Designing an antibody against a beta-galactosidase C-terminal domain

The target, a beta-galactosidase C-terminal domain-containing protein from Bacilli: MIQIRQQEQAFSPYAEQEIVDFGEKVFALKRVNKQTNDTVYFAVNVDINAVTVNLDIHGTNLLTNKKVENTVTLAPYEFIWAKI

The starting antibody Fv: VH: QVQLQQSGAELARPGASVKLSCKASGYGFAFHFLSWVKQRTGQGLEWIGENFLALGLTYHNEKFRGKATLTADKSSSTAYVQLSSLTSEDSAVYFCARYYYRRGLDYWGQGTLVTVSA VL: DVLMTQTPLSLPVSLGDQASISCRSSQSLVSSNTFINREWYLQKPGQSPKLLIYKTSNRFSGVPDRFSGSGSGTDFTLKISRVEAEDLGVYYCFQREFGRSTFGGGTKLEIK

In silico complex, binder last:
Amino acid sequence: MIQIRQQEQAFSPYAEQEIVDFGEKVFALKRVNKQTNDTVYFAVNVDINAVTVNLDIHGTNLLTNKKVENTVTLAPYEFIWAKI
Amino acid sequence: QVQLQQSGAELARPGASVKLSCKASGYGFAFHFLSWVKQRTGQGLEWIGENFLALGLTYHNEKFRGKATLTADKSSSTAYVQLSSLTSEDSAVYFCARYYYRRGLDYWGQGTLVTVSA
Amino acid sequence: DVLMTQTPLSLPVSLGDQASISCRSSQSLVSSNTFINREWYLQKPGQSPKLLIYKTSNRFSGVPDRFSGSGSGTDFTLKISRVEAEDLGVYYCFQREFGRSTFGGGTKLEIK
Repeated sequence: MIQIRQQEQAFSPYAEQEIVDFGEKVFALKRVNKQTNDTVYFAVNVDINAVTVNLDIHGTNLLTNKKVENTVTLAPYEFIWAKI
Repeated sequence: QVQLQQSGAELARPGASVKLSCKASGYGFAFHFLSWVKQRTGQGLEWIGENFLALGLTYHNEKFRGKATLTADKSSSTAYVQLSSLTSEDSAVYFCARYYYRRGLDYWGQGTLVTVSA
Repeated sequence: DVLMTQTPLSLPVSLGDQASISCRSSQSLVSSNTFINREWYLQKPGQSPKLLIYKTSNRFSGVPDRFSGSGSGTDFTLKISRVEAEDLGVYYCFQREFGRSTFGGGTKLEIK
């Protein structure tokens, strides 16, 4: 059996993803671009109440171009994309 | 209020393809998993796979890899499953459901009956 | 893939009886971020399934307290302390992991 499946994943700039634990109310992932070493975090508040999380991330919000601080308050269903 | 409205029944011949739809409303469609579940008449539930549109994620049960293709359209808040190379084994009701992170499949569509007959 | 073994396949009861339904996964997949969710669903005839229990033991909104879930390791159980007519139908266990989810084979709760 030819192992072609590994080759297809090598073409993805975000081939490796991992869940980041920001609690039960925030779905979060980390993606690393293996060509540039850029790291992008995605986080969304899936709760009906606002949630304040400690991201422990220093970077730039890709939607607003503003600095991402250590803690952020997310309104219901609010999300961020942050580049380190 | 969350609603998932599925497309109408399909009658198809073996070897054909069908594309089923699930229109979502009342929530942030791109920011929740949308799952697909198969149920043959008188049989149990089978998880087909799911999308998370905001991140471009798609996951399949290995049993359905190559059989079911999951897509979604953000502008219409609609998820799709395309079933290819139909056989009688594909005759079933197909549900869509929203997976709420760390809670479950909390809202379900009404199901779409697919009948494959010669 | 994870196999889910659900027992019994059929559970005949009298109204007011206790009922117990068991589920076993072939393996507990644990990642560095351990977010396995174990859930129970009820499907009544002609209806879509409905969520009863999530995270092994949490009742979903509107689910009566006669329903309880428990489990450890690869085994988890749904109990109904006093079966009522509205509880009849097919119960499914479900194990959710990131990118991988599996239903059990189902248990039909019916009047004997």

The site is a largely hydrophobic strand surface, including I19, F27, L29, F42, V44, Y77, F79 and W81, bordered by loops carrying V46 and the acidic D21 and E24. Antibody residues are marked heavy-chain or light-chain and numbered sequentially along each chain; unmarked residues are the target's.

All structures and outcomes here come from computation, not measurement. Each candidate is compared with the working design, the best so far.

Problem 1. How does heavy-chain F31→Y + Y59→N + Y100→E compare with the start?

Solution. Predicted binding is reduced, and the complex cannot be modelled reliably. Heavy-chain F31 lay against V44 and F79, heavy-chain Y59 grazed Q17, and heavy-chain Y100 covered V46 while hydrogen-bonding to its backbone. A hydroxyl or charge may suit these greasy contacts poorly, but no swap is isolated.

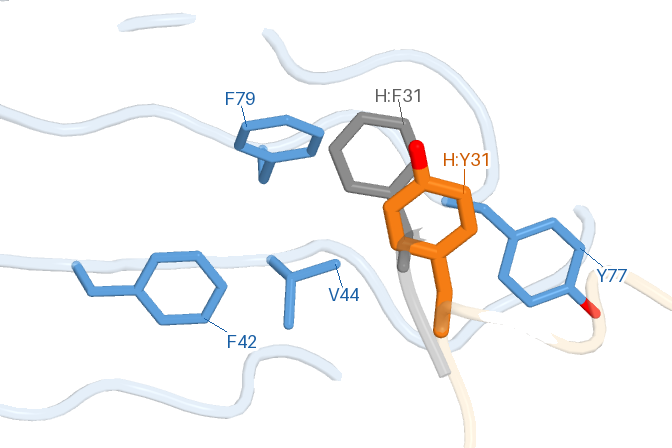
Heavy-chain F31→Y near F42, V44, Y77 and F79, with the old side chain gray, the new orange and target residues blue. Dashes in these pictures mark polar contacts in a single prediction; only those that persist from model to model count as bonds in the text.

Problem 2. What follows from heavy-chain Y99→W + R102→K + light-chain T34→G?

Solution. Predicted binding is improved, making this the working design. Heavy-chain K102 keeps arginine's salt bridge to D21 and contact with E24; the other swapped positions make no lasting contact. The antibody repositions, gaining a hydrogen bond from heavy-chain H32 to Y77 while light-chain F35 leaves D21. That new fit may explain the shared gain.

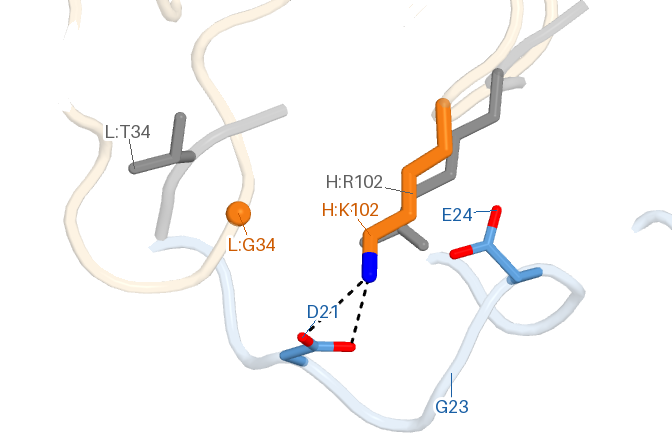
Heavy-chain R102→K + light-chain T34→G, with D21, G23 and E24.

Problem 3. What does heavy-chain F33→I do?

Solution. Predicted binding is sharply reduced, with no dependable placement on the target. The original ring rested against F27. Isoleucine is also hydrophobic, so the position probably needs phenylalanine's reach or flat face.

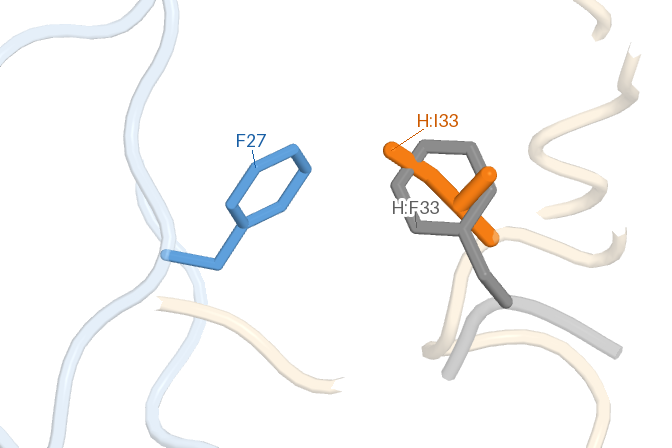
Heavy-chain F33→I beside F27.

Problem 4. How does heavy-chain G28→L + F31→L fare?

Solution. The pair is computed to be strongly unfavorable, leaving the binding arrangement uncertain. In the working design, the heavy-chain G28 backbone hydrogen-bonds to Y77, and heavy-chain F31 spans F42, V44, Y77 and F79. Leucines could crowd the former spot and underfill the latter.

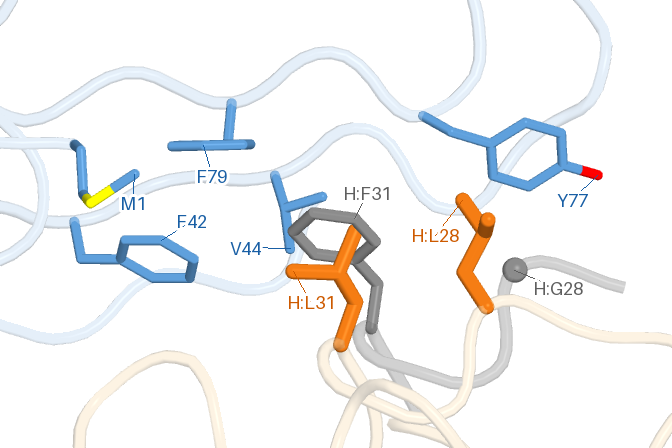
Heavy-chain G28→L + F31→L, with F42, V44, Y77 and F79.

Problem 5. What happens with heavy-chain Y100→V + Y101→L?

Solution. Predicted binding is greatly reduced, and no trustworthy complex emerges. Heavy-chain Y100 held V46, while heavy-chain Y101 met I19, V26 and F27. Smaller aliphatic side chains presumably cannot replace both rings, though either swap could be responsible.

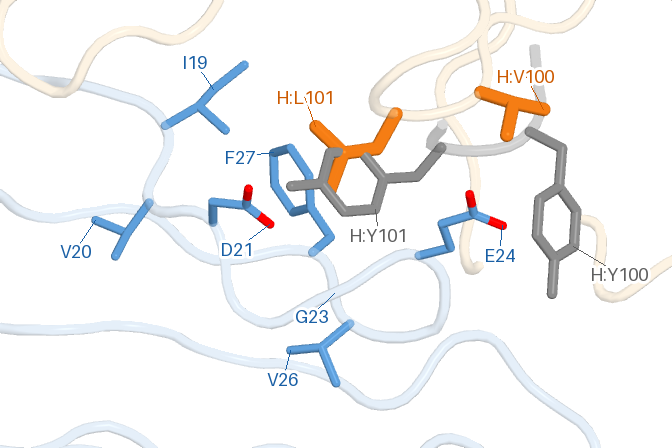
Heavy-chain Y100→V + Y101→L, with I19, E24, V26 and F27.

Problem 6. Does heavy-chain Y27→F make a difference?

Solution. Predicted binding is essentially unchanged, so the working design stands. Either ring only brushes Y77, suggesting that the hydroxyl contributes little. Heavy-chain Y101 loses contact with I19 at no evident cost.

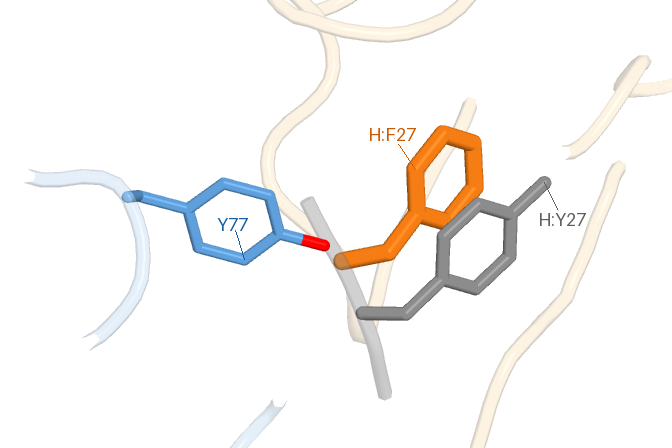
Heavy-chain Y27→F near Y77.

Problem 7. What is the effect of light-chain R96→Y?

Solution. The swap is computed to be favorable and is carried forward. Neither side chain consistently touches the target, and heavy-chain L55 loses contact with L29. The contacts do not explain the gain; an effect on loop shape is possible.

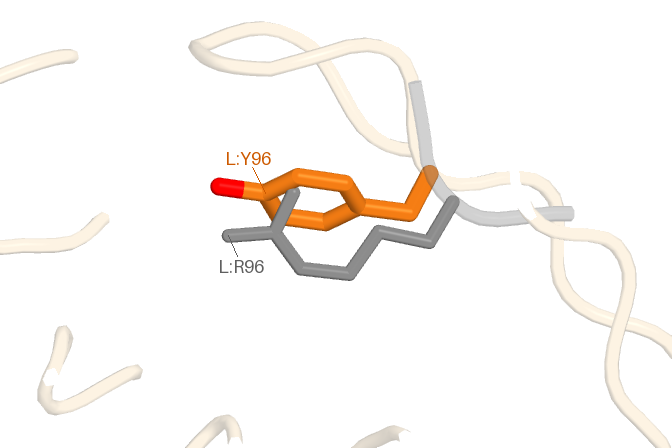
Light-chain R96→Y, with no target residue close enough to draw.

Problem 8. Where does heavy-chain Y101→R lead?

Solution. Predicted binding is heavily reduced, and the antibody finds no convincing position. Although acidic residues are nearby, tyrosine's partners were the hydrophobic I19, V26 and F27. A flexible, charged side chain probably covers them poorly.

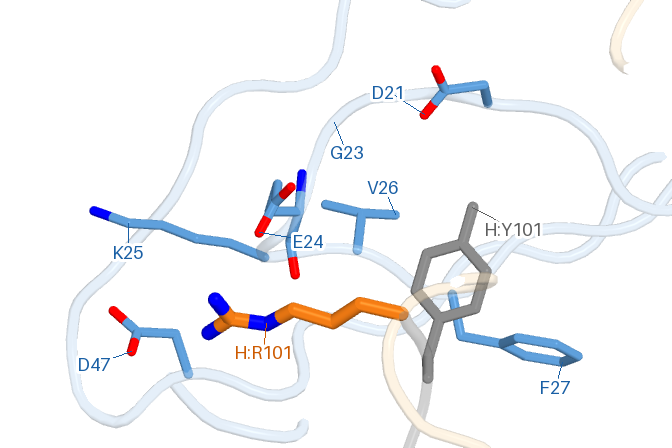
Heavy-chain Y101→R, with D21, E24, V26 and F27.

Problem 9. How does heavy-chain Y100→H + K102→R + light-chain F98→L compare?

Solution. The combination is computed to be very unfavorable. Heavy-chain H100 gives up tyrosine's hold on V46 and merely grazes E24. Heavy-chain R102 retains the salt bridges to D21 and E24, and light-chain L98 keeps Q17, I19 and L29 while adding E18.

Elsewhere, heavy-chain H32 releases Y77 and light-chain K55 loses its salt bridge to E24. New contacts, including hydrogen bonds from heavy-chain Y101 to the G23 and V26 backbones, do not compensate. Losing V46 is a plausible but unproven cause.

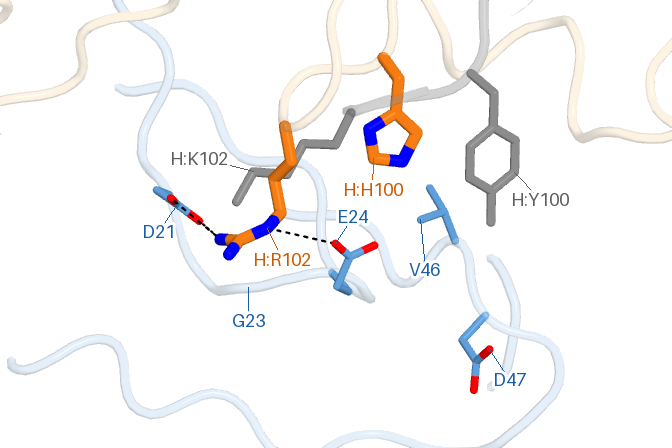
Heavy-chain Y100→H + K102→R, with D21, E24 and V46.

Problem 10. What comes of heavy-chain A30→E + light-chain F98→L?

Solution. Predicted binding is improved, and both swaps join the working design. Heavy-chain position 30 has no regular partner either way. Light-chain L98 keeps I19 but drops Q17 and L29, while heavy-chain Y101 gains E24. These contacts do not clearly explain the improvement, but leucine's presence here suggests it was not the main trouble in candidate 9.

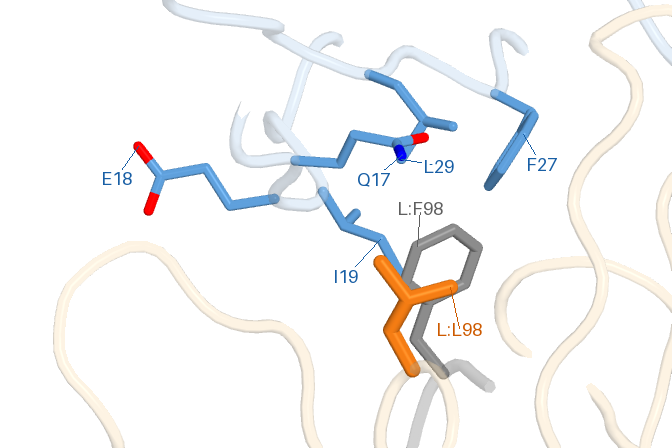
Light-chain F98→L, with Q17, I19 and L29.

Problem 11. How does heavy-chain L57→F perform?

Solution. Predicted binding is markedly reduced. Leucine touched Q17, whereas phenylalanine also reaches L29 and R31. Extra contact need not mean better fit: the rigid ring may be too bulky for this partly polar edge.

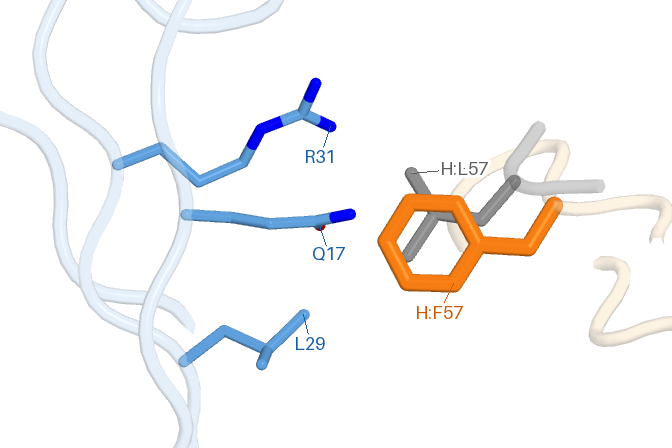
Heavy-chain L57→F, with Q17, L29 and R31.

Problem 12. What results from heavy-chain G56→D + light-chain E97→V?

Solution. Predicted binding is about unchanged, and neither swap is kept. Heavy-chain D56 skims R5, which glycine did not reach, but forms no salt bridge. Light-chain position 97 stays out of regular contact. Both seem peripheral.

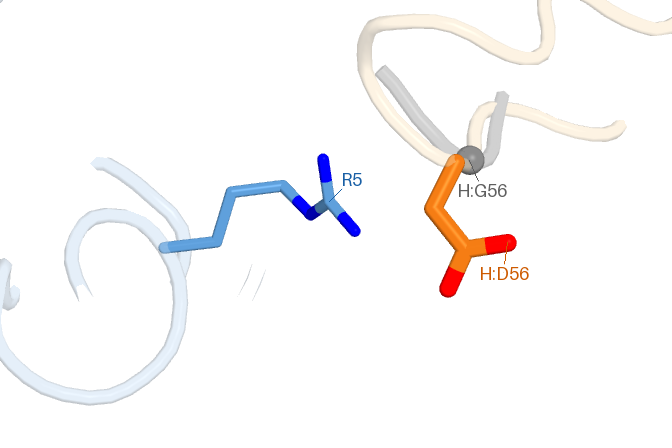
Heavy-chain G56→D near R5.

Problem 13. What does heavy-chain G28→L do alone?

Solution. It is computed to be unfavorable. Leucine leans against Y77, but the backbone hydrogen bond to that residue disappears. Glycine probably permits the close approach or loop shape that the bond needs, which may also account for part of candidate 4's loss.

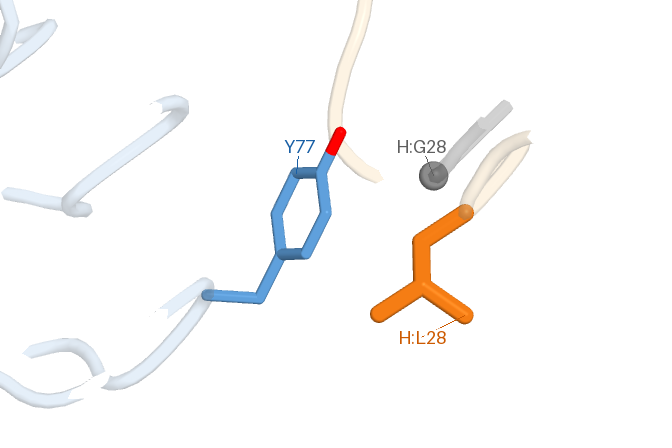
Heavy-chain G28→L beside Y77.

Problem 14. How does heavy-chain F31→L + L53→I turn out?

Solution. Predicted binding is steeply reduced. Heavy-chain L31 retains V44 and F79 but loses F42 and Y77; heavy-chain position 53 has no stable contact before or after. The antibody moves, heavy-chain L55 regains L29, and heavy-chain G28 and H32 both lose their hydrogen bonds to Y77. The missing ring is the likelier cause, though it is not tested alone.

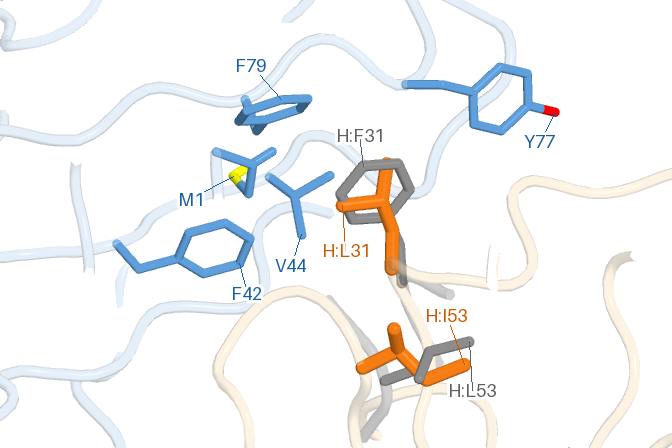
Heavy-chain F31→L + L53→I, with F42, V44, Y77 and F79.

Problem 15. What about heavy-chain E30→K + F52→W + light-chain S32→L?

Solution. Together they are computed to be highly unfavorable. Heavy-chain W52 keeps F27 but trades F42 for V44 and V46. Light-chain L32 presses on E18, which serine only grazed, and heavy-chain position 30 still lacks a partner.

The antibody settles differently, gaining contacts with Q17, I19 and L29, but heavy-chain F31 loses F42 and V44, and heavy-chain G28 loses its bond to Y77. The larger tryptophan may be displacing its neighbors, although the other swaps could contribute.

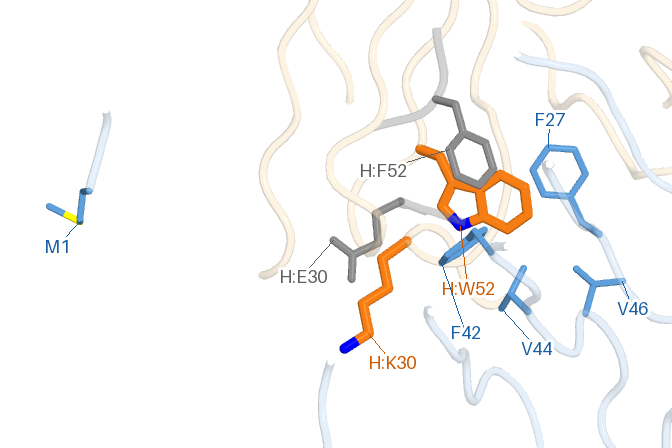
Heavy-chain E30→K + F52→W, with F27, F42, V44 and V46.

Problem 16. What is the outcome of heavy-chain L53→A + Y101→H?

Solution. Predicted binding is roughly unchanged, so the working design stays. Heavy-chain position 53 remains uninvolved. Heavy-chain H101 keeps E24 and F27, exchanging hydrophobic contact with I19 and V26 for hydrogen bonds to the G23 and V26 backbones. Heavy-chain K102 loses its salt bridge to E24. Unlike leucine or arginine, histidine preserves an aromatic ring, which may be why it is tolerated.

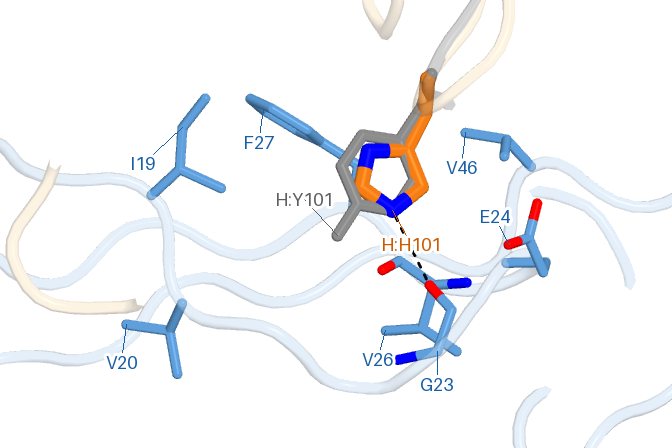
Heavy-chain Y101→H, with G23, E24, V26 and F27.

Problem 17. How does light-chain R100→S fare?

Solution. Predicted binding is effectively unchanged, and the swap is left out. The antibody adjusts its position, but neither residue engages the target consistently, so this charge appears dispensable.

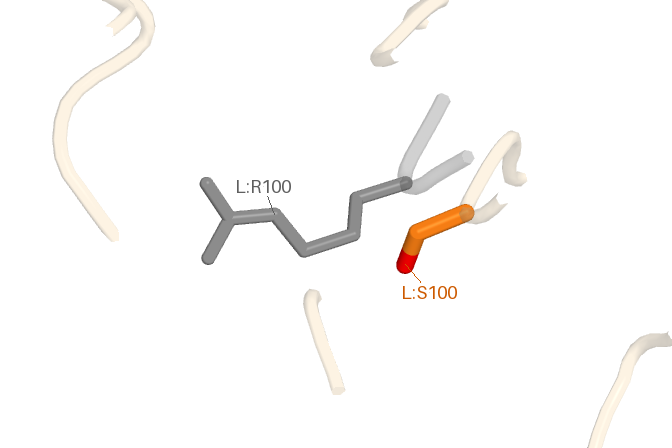
Light-chain R100→S, with no target residue within drawing range.

The best design overall is candidate 10, which carries heavy-chain A30→E + Y99→W + R102→K and light-chain T34→G + R96→Y + F98→L. Its interface is modelled with confidence, and predicted binding is greatly improved over the start.

Its sequence: VH: QVQLQQSGAELARPGASVKLSCKASGYGFEFHFLSWVKQRTGQGLEWIGENFLALGLTYHNEKFRGKATLTADKSSSTAYVQLSSLTSEDSAVYFCARWYYKRGLDYWGQGTLVTVSA VL: DVLMTQTPLSLPVSLGDQASISCRSSQSLVSSNGFINREWYLQKPGQSPKLLIYKTSNRFSGVPDRFSGSGSGTDFTLKISRVEAEDLGVYYCFQYELGRSTFGGGTKLEIK

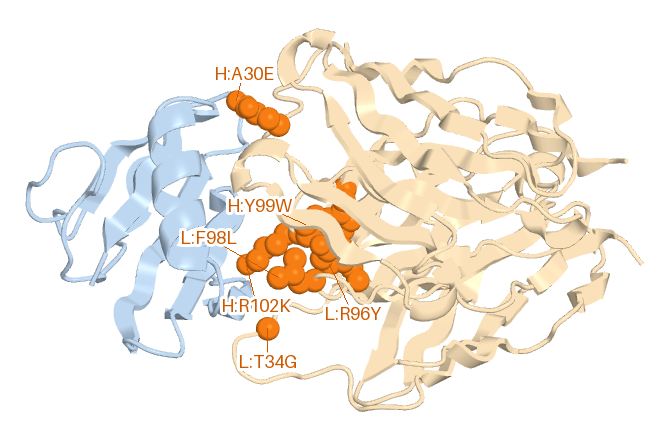
The final complex, with the target pale blue, the antibody pale orange and side chains that differ from the start as orange spheres.

The predictions favor aromatic coverage of the hydrophobic surface: heavy-chain F31 over F42, V44, Y77 and F79, heavy-chain F33 and F52 against F27, and heavy-chain Y100 on V46 and its backbone. Heavy-chain position 101 appears to need a ring, tyrosine or histidine. The evidence is most direct at heavy-chain 33 and 101, where swaps were tested alone.

Around this core, the favored design hydrogen-bonds to Y77 through heavy-chain G28 and H32, and meets the acidic D21 and E24 with positive charge from heavy-chain K102 and light-chain K55. Heavy-chain L55 covers F42 and W81, while light-chain F35 and L98 flank I19.

The predictions argue against replacing the core rings with aliphatic or charged side chains, and against added bulk at heavy-chain 28, 57 and possibly 52. They favor preserving this fit over simply adding contacts, while leaving room for gains at positions that do not directly touch the target.